Side-chain swaps in a nanobody against an HpyO/CreE-like domain

The starting design is a 117-residue nanobody that lays all three CDRs against its target, the FAD/NAD(P)-binding domain of a Nostocaceae protein annotated as urate hydroxylase HpyO/Asp monooxygenase CreE-like. Structures and binding outcomes here are all computed, not measured.

Target: MNSSTLNLNISPVTFAIIGGGFSGSLVAANLLRNATMPLSIKLIERNSEVGRGVAYGTQVNCHLLNVPAGKMSAFPDELNHFLNWLHQNGHQEVTAATFVPRQVYGDYVQATLKEAEVNAPANVRLERIVDKAIAIETTTHSTTVYLSSGQRLYVKKLY

Starting nanobody: QVQLVESGGGLVQPGGSLRLSCAASRSLFGFLAMGWYRQAPGKERESVASHYFNGETDYADSVKGRFTISRDNAKNTVYLQMNSLKPEDTAVYYCTTIDFGGEIVSWGQGTQVTVSS

Predicted starting complex, target first:
Amino acid sequence: MNSSTLNLNISPVTFAIIGGGFSGSLVAANLLRNATMPLSIKLIERNSEVGRGVAYGTQVNCHLLNVPAGKMSAFPDELNHFLNWLHQNGHQEVTAATFVPRQVYGDYVQATLKEAEVNAPANVRLERIVDKAIAIETTTHSTTVYLSSGQRLYVKKLY
Amino acid sequence: QVQLVESGGGLVQPGGSLRLSCAASRSLFGFLAMGWYRQAPGKERESVASHYFNGETDYADSVKGRFTISRDNAKNTVYLQMNSLKPEDTAVYYCTTIDFGGEIVSWGQGTQVTVSS
């Protein structure tokens, strides 16, 4: 066995993502899909639906997104990923120029994260933490995320 | 909330060039797009350029061919190269982030660009 400082760093690296909305979920999906090393991914949400706003009327399915479907792939190397998902999931009429409802994109994001989690190697793990990040302390060598429950997360990278 | 800090604005003569920078406090990885908006005195903010996660770019017709948006993920920085500047490009330029829901979720404080002889 080579007893170098690199061997001391074989354990999973911890990344944290604050917020489970569309962006947080897709960051998690990309990490799960593209990891080249052991990772422990902590997705921190105050509540499964909290943080998306409280305006029930403005969160209704009829609100269209402001970006056309062709530009909304979850993965930068698969330009048509969202369009293909739409066509496979009952939205065959949608083109790259179509603006789709927020709920439809939400369904895509949820499906994409689930698939990424299922397909991830055993040493790349996602943990969903229902808690509130109340403080973040960054030094030159580490980041500590303080949760309202009293738990502390020591992370290599924060999103 | 990501913090965005613009720099590189200033006074330049017509026909000149400026390069704006926007440093983000976190990885750009989590955003659908980065963008530049501008606001001239007495006018509404308008989109200037967008750089999408997939590498595609969009430009306002008034700047197409003169401005180039680019990004450096390693430095968490977005750039706007502005060439062949005209007096009508005079404005405060704002950097933005667009989340995967397609909404602008962060704005910088802006940097002034003034094009005059």

Numbering is sequential along each chain, not an antibody scheme. CDR1 runs from the target's Y159 across the helix bearing S23 and V27. CDR2 covers the target's loop from K71 to L79, with nanobody E56 and D58 both salt-bridged to K71. In CDR3, F100 rests on target F22, S23 and L26. Each step makes its swaps on the running best.

The first step swaps G to M at position 30 and F to R at position 53, and predicted binding is stronger. G30 offers only a backbone hydrogen bond to target S23. M30 keeps it and adds a flexible, nonpolar side chain against I17, S23 and Y159. In CDR2, R53 trades packing on target F75 and P76 for a hydrogen bond to the A74 backbone. Either could explain the gain, and both carry forward.

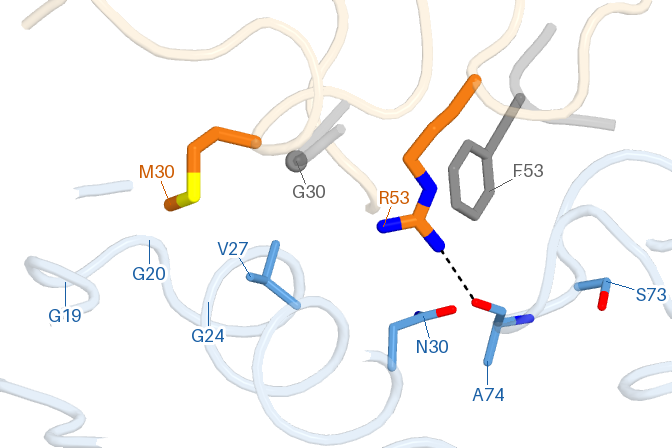
G to M at 30 and F to R at 53 near target G24, V27 and A74, with old side chains gray, new ones orange and target residues blue. Each close-up shows one of several predicted models, with close polar atoms joined by dashes; some don't hold up in repeat predictions, and the text doesn't count them.

With R to L at position 53 and G to L at position 102, the complex is likely far looser than with the running best. No reliable pose emerges. Leucine cannot replace R53's hydrogen bond to target A74, and it may crowd the spot where G102 grazes target N66 and V67.

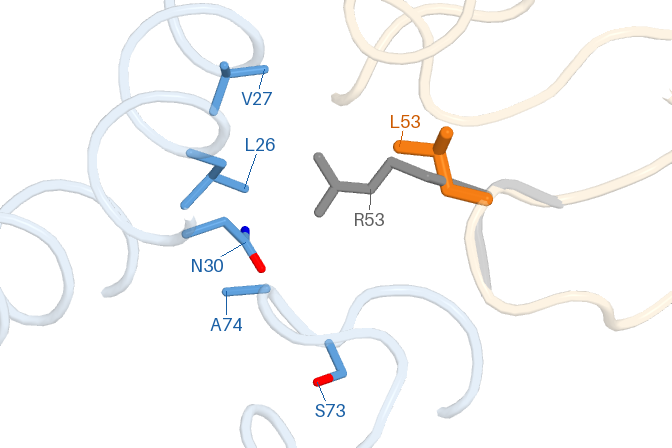
R to L at 53, overlaid on the earlier pose, near target S73 and A74.

Next, S to E at position 27 with F to Y at position 100 is predicted to reduce affinity. E27 stays against target Y159 and adds a salt bridge to K157, but Y100 loses the contact F100 makes with target Y105. The added hydroxyl may suit this largely nonpolar patch poorly.

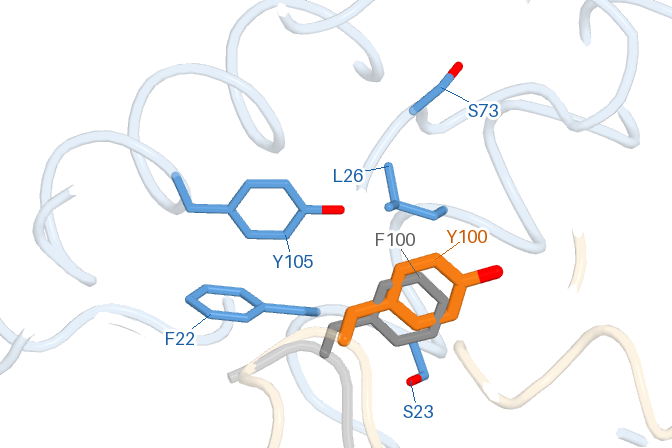
F to Y at 100 among target F22, L26 and Y105.

The binder bearing F to V at position 29 and D to Q at position 58 is expected to engage about as tightly as the running best. F29 by now only brushes target V27 and Y159, while V29 settles against Y159. Q58 gives up the salt bridge to target K71, so that bridge is either dispensable or offset by the valine. Neither swap is kept.

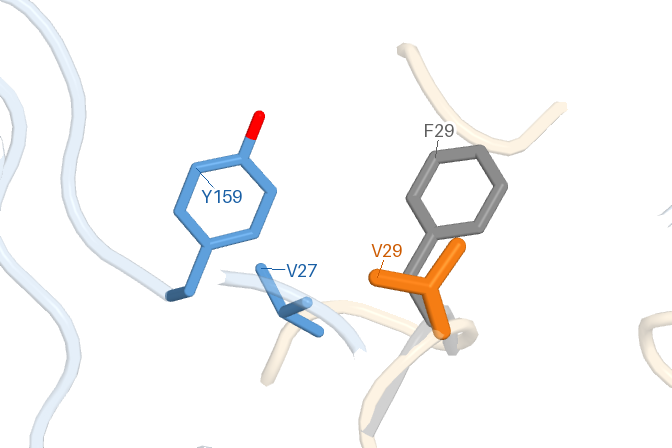
F to V at 29 beside target V27 and Y159.

Modelled binding after R to Y at position 26 and G to S at position 102 is much weaker, with no dependable pose. R26 hydrogen bonds to the backbone of target I18 and Y159, which tyrosine is unlikely to reproduce. This is also another large loss involving G102, so even a small side chain there may be unwelcome.

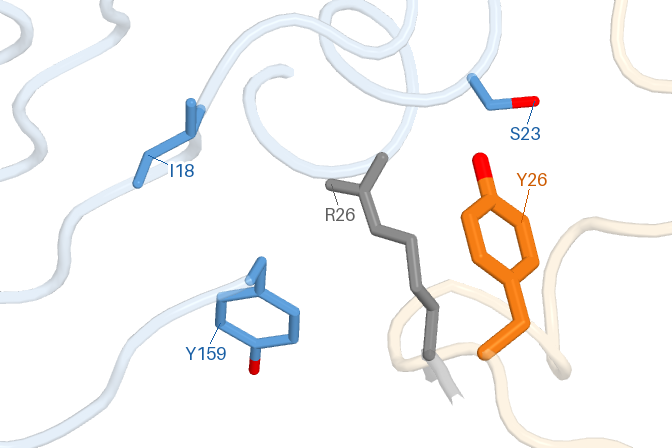
R to Y at 26 near target I18 and Y159.

Swapping M to P at position 30 and F to L at position 100 likely loosens the complex. P30 keeps only target Y159 and, having no backbone NH, loses the hydrogen bond to S23. L100 loses target F22 and meets Y105 through a backbone hydrogen bond instead of packing. The pose shifts, and nanobody R26 and S27 lose their holds too.

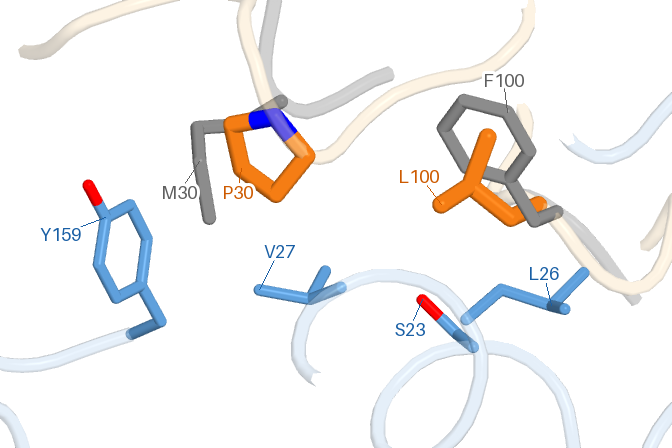
M to P at 30 and F to L at 100 near target S23, L26 and Y159, with the old binder overlaid on the new pose.

M to S at position 30 with N to D at position 54 is predicted to reduce affinity sharply, and the binder finds no convincing placement. Serine is probably too short to cover target I17 and Y159 as methionine does. Aspartate would put a charge where N54 lies against the nonpolar target residues P76 and L79.

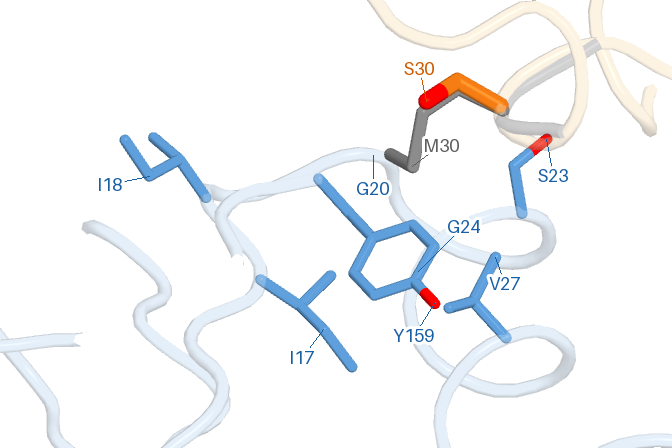
M to S at 30, overlaid on the earlier pose, near target I17, S23 and Y159.

With F to Y at position 29 and Y to K at position 52, the binder is expected to engage far less tightly than the running best. The pose is too uncertain to read. F29 has little contact to lose, whereas Y52 lies against target V67 and K71. Replacing that ring with a positive charge beside K71 is the likelier culprit.

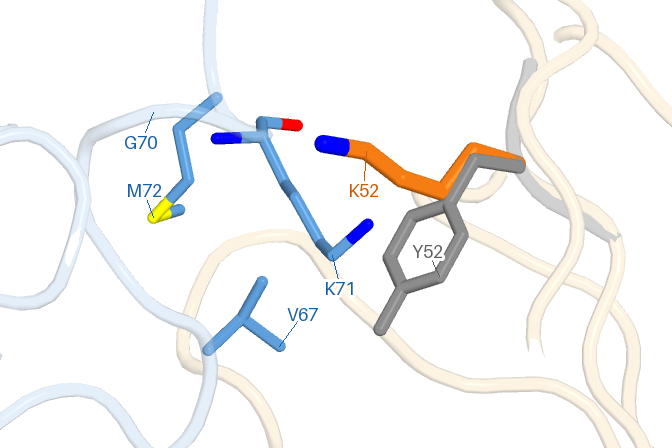
Y to K at 52, overlaid on the earlier pose, near target V67 and K71.

Predicted binding after M to G at position 30 and N to D at position 54 is much weaker, again without a trustworthy pose. Glycine removes the methionine's packing, but the starting design docks with G30. That casts suspicion on D54 beside target P76 and L79, though it is not tested alone.

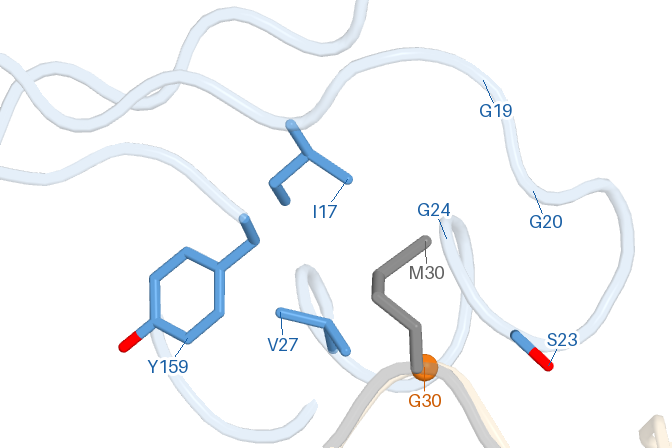
M to G at 30, overlaid on the earlier pose, near target I17, S23 and Y159.

The complex with F to V at position 31 and F to W at position 100 is likely looser than with the running best. V31 loses a marginal touch on target S23. W100 keeps target S23 and L26 but loses F22 and Y105, suggesting that the larger ring fits poorly. Nanobody R26 also drops its bond to target I18, and S27 leaves Y159.

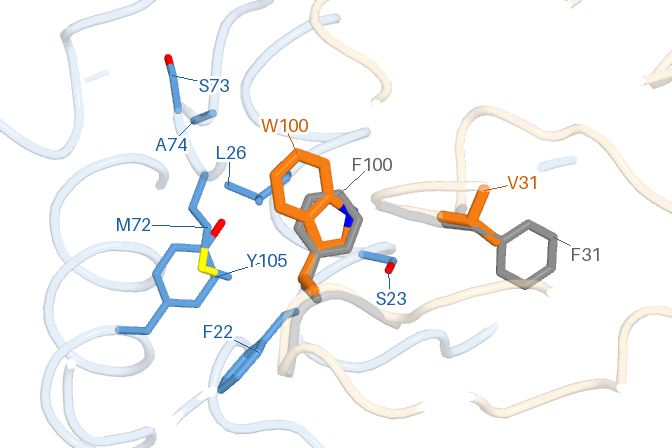
F to V at 31 and F to W at 100 near target F22, S23 and Y105.

In CDR1, F to L at position 29 with L to W at position 32 lowers predicted affinity. L29 only skims target V27, and W32 meets target V67 just as leucine does. The losses appear in CDR2, where Y52 and D58 let go of target K71 and N54 leaves L79. The bulky tryptophan may be nudging that loop away.

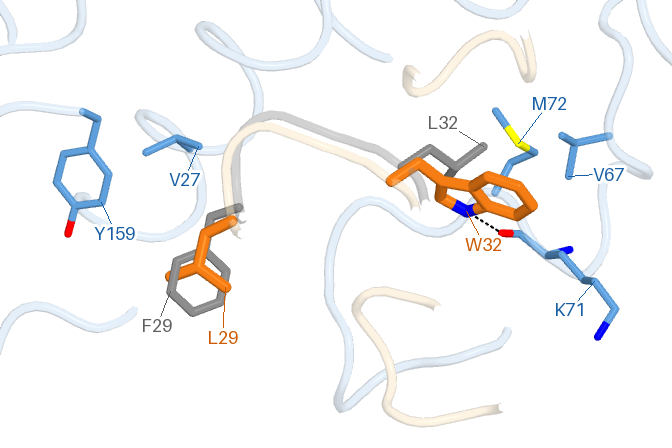
F to L at 29 and L to W at 32 near target V27, V67 and K71.

The binder bearing N to L at position 54 and E to H at position 103 is expected to engage more tightly than the running best. L54 keeps target P76 and L79 and adds S73, while neighboring R53 gains a hydrogen bond to the S73 backbone. H103 gives up glutamate's hydrogen bonds to target H63 and N66, so the gain more plausibly comes from leucine matching a nonpolar patch. Both swaps carry forward.

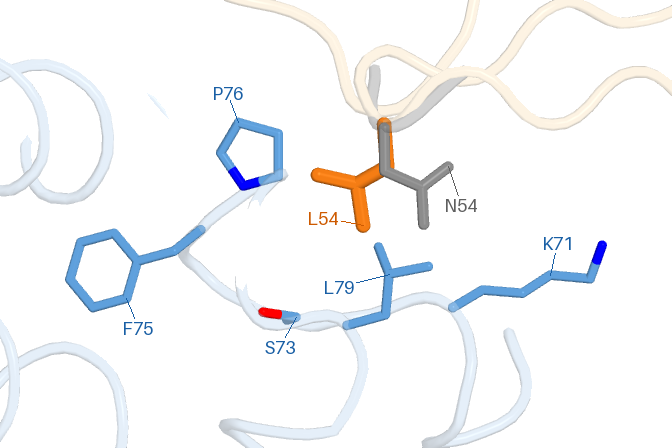
N to L at 54 beside target S73, P76 and L79.

Computed binding after F to L at position 100 and G to Q at position 101 is weaker. F100 now also reaches target M72, and L100 keeps that contact but loses L26. Q101 preserves the backbone hydrogen bond with target N66, packs against L65 and R102, and hydrogen bonds to R102. These additions apparently fail to repay the loss of the ring, or of glycine's flexibility.

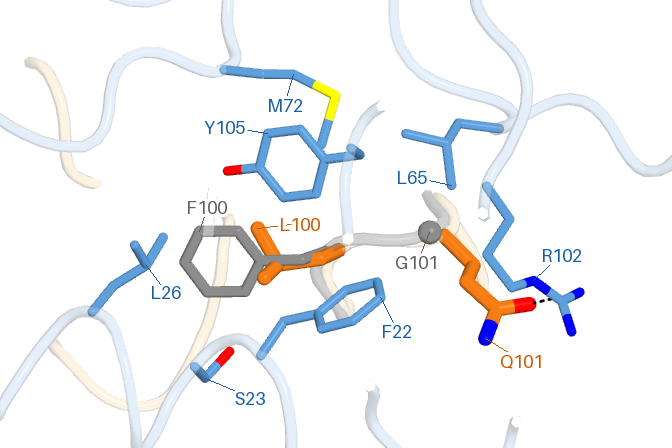
F to L at 100 and G to Q at 101 near target L26, L65 and R102.

With F to W at position 29 and E to Q at position 56, the complex is likely tighter than with the running best. W29 reaches target P76, and a flat ring against proline is often a favorable pairing. Q56 surrenders the salt bridge to target K71, while nanobody L54 now packs against that lysine. The credit cannot be divided, and both swaps are kept.

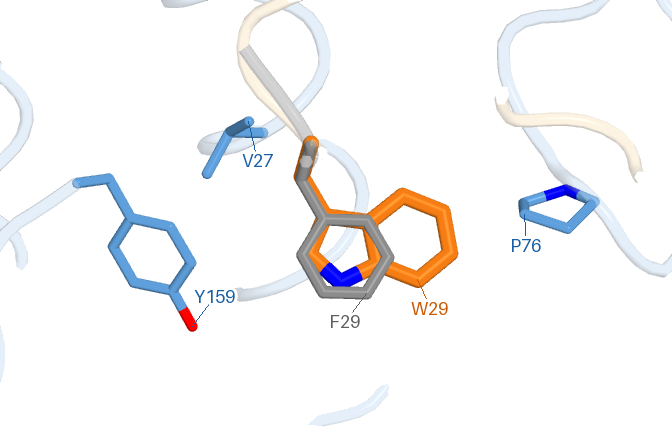
F to W at 29 with target V27, P76 and Y159.

S to L at position 27 with F to L at position 100 is predicted to cut affinity severely, leaving no reliable pose. The swaps disturb both S27's contact with target Y159 and F100's seat between F22, L26 and Y105. Earlier L100 variants still dock, so L27 or the combination may explain the size of the drop.

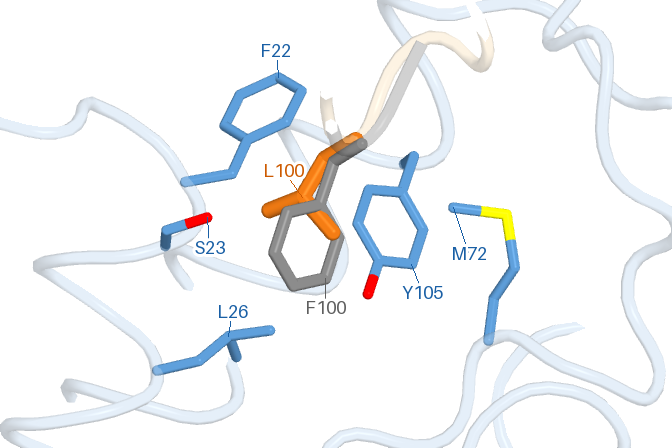
F to L at 100 among target F22, L26, M72 and Y105.

The binder bearing F to I at position 100 and H to T at position 103 is expected to engage less tightly than the running best. I100 retains target F22 and Y105 but loses S23, L26 and M72, probably because it cannot span the ring's footprint. H103 has no stable contact, and T103 only grazes target N66. Nanobody R53 picks up target L26 but loses its bond to S73.

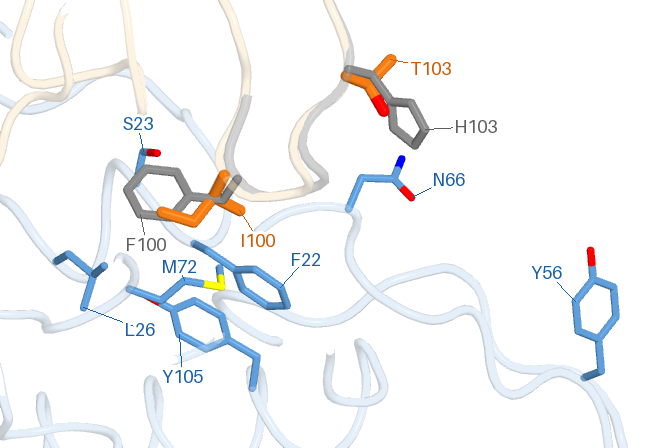
F to I at 100 and H to T at 103 near target F22, N66 and Y105.

The best design overall carries W29, M30, R53, L54, Q56 and H103. It is predicted to bind far better than the start, with a confidently modelled interface.

Final nanobody: QVQLVESGGGLVQPGGSLRLSCAASRSLWMFLAMGWYRQAPGKERESVASHYRLGQTDYADSVKGRFTISRDNAKNTVYLQMNSLKPEDTAVYYCTTIDFGGHIVSWGQGTQVTVSS

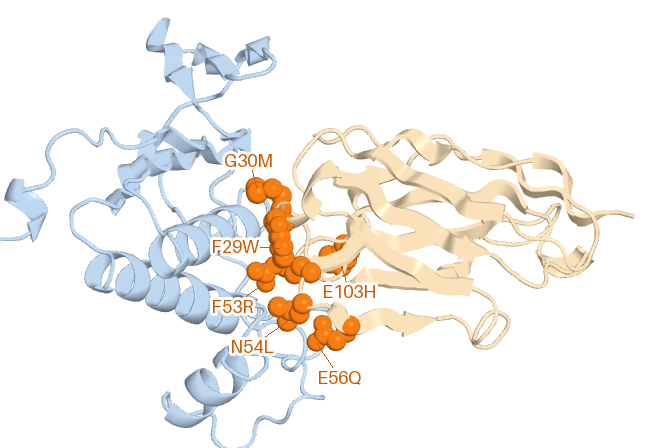
The whole final complex, target pale blue and nanobody pale orange, with changed side chains as orange spheres.

Since every step pairs two swaps, preferences at single positions remain inferences. The predictions favor well-fitted nonpolar side chains: methionine at 30 across target I17, G24, V27 and Y159, leucine at 54 along the K71 to L79 loop, tryptophan at 29 on P76, and phenylalanine at 100 among F22, L26, M72 and Y105. They also favor arginines at 26 and 53 bonding to the target's backbone, Y52 against K71, L32 against V67, and a small S27 beside Y159. Salt bridges to target K71 look negotiable, although the one from D58 remains.

The predictions argue against replacing F100 with Y, W, L or I, and against shortening M30. They also disfavor aspartate at 54, lysine at 52, tryptophan at 32, and side chains in place of the nanobody's glycines at 101 and 102.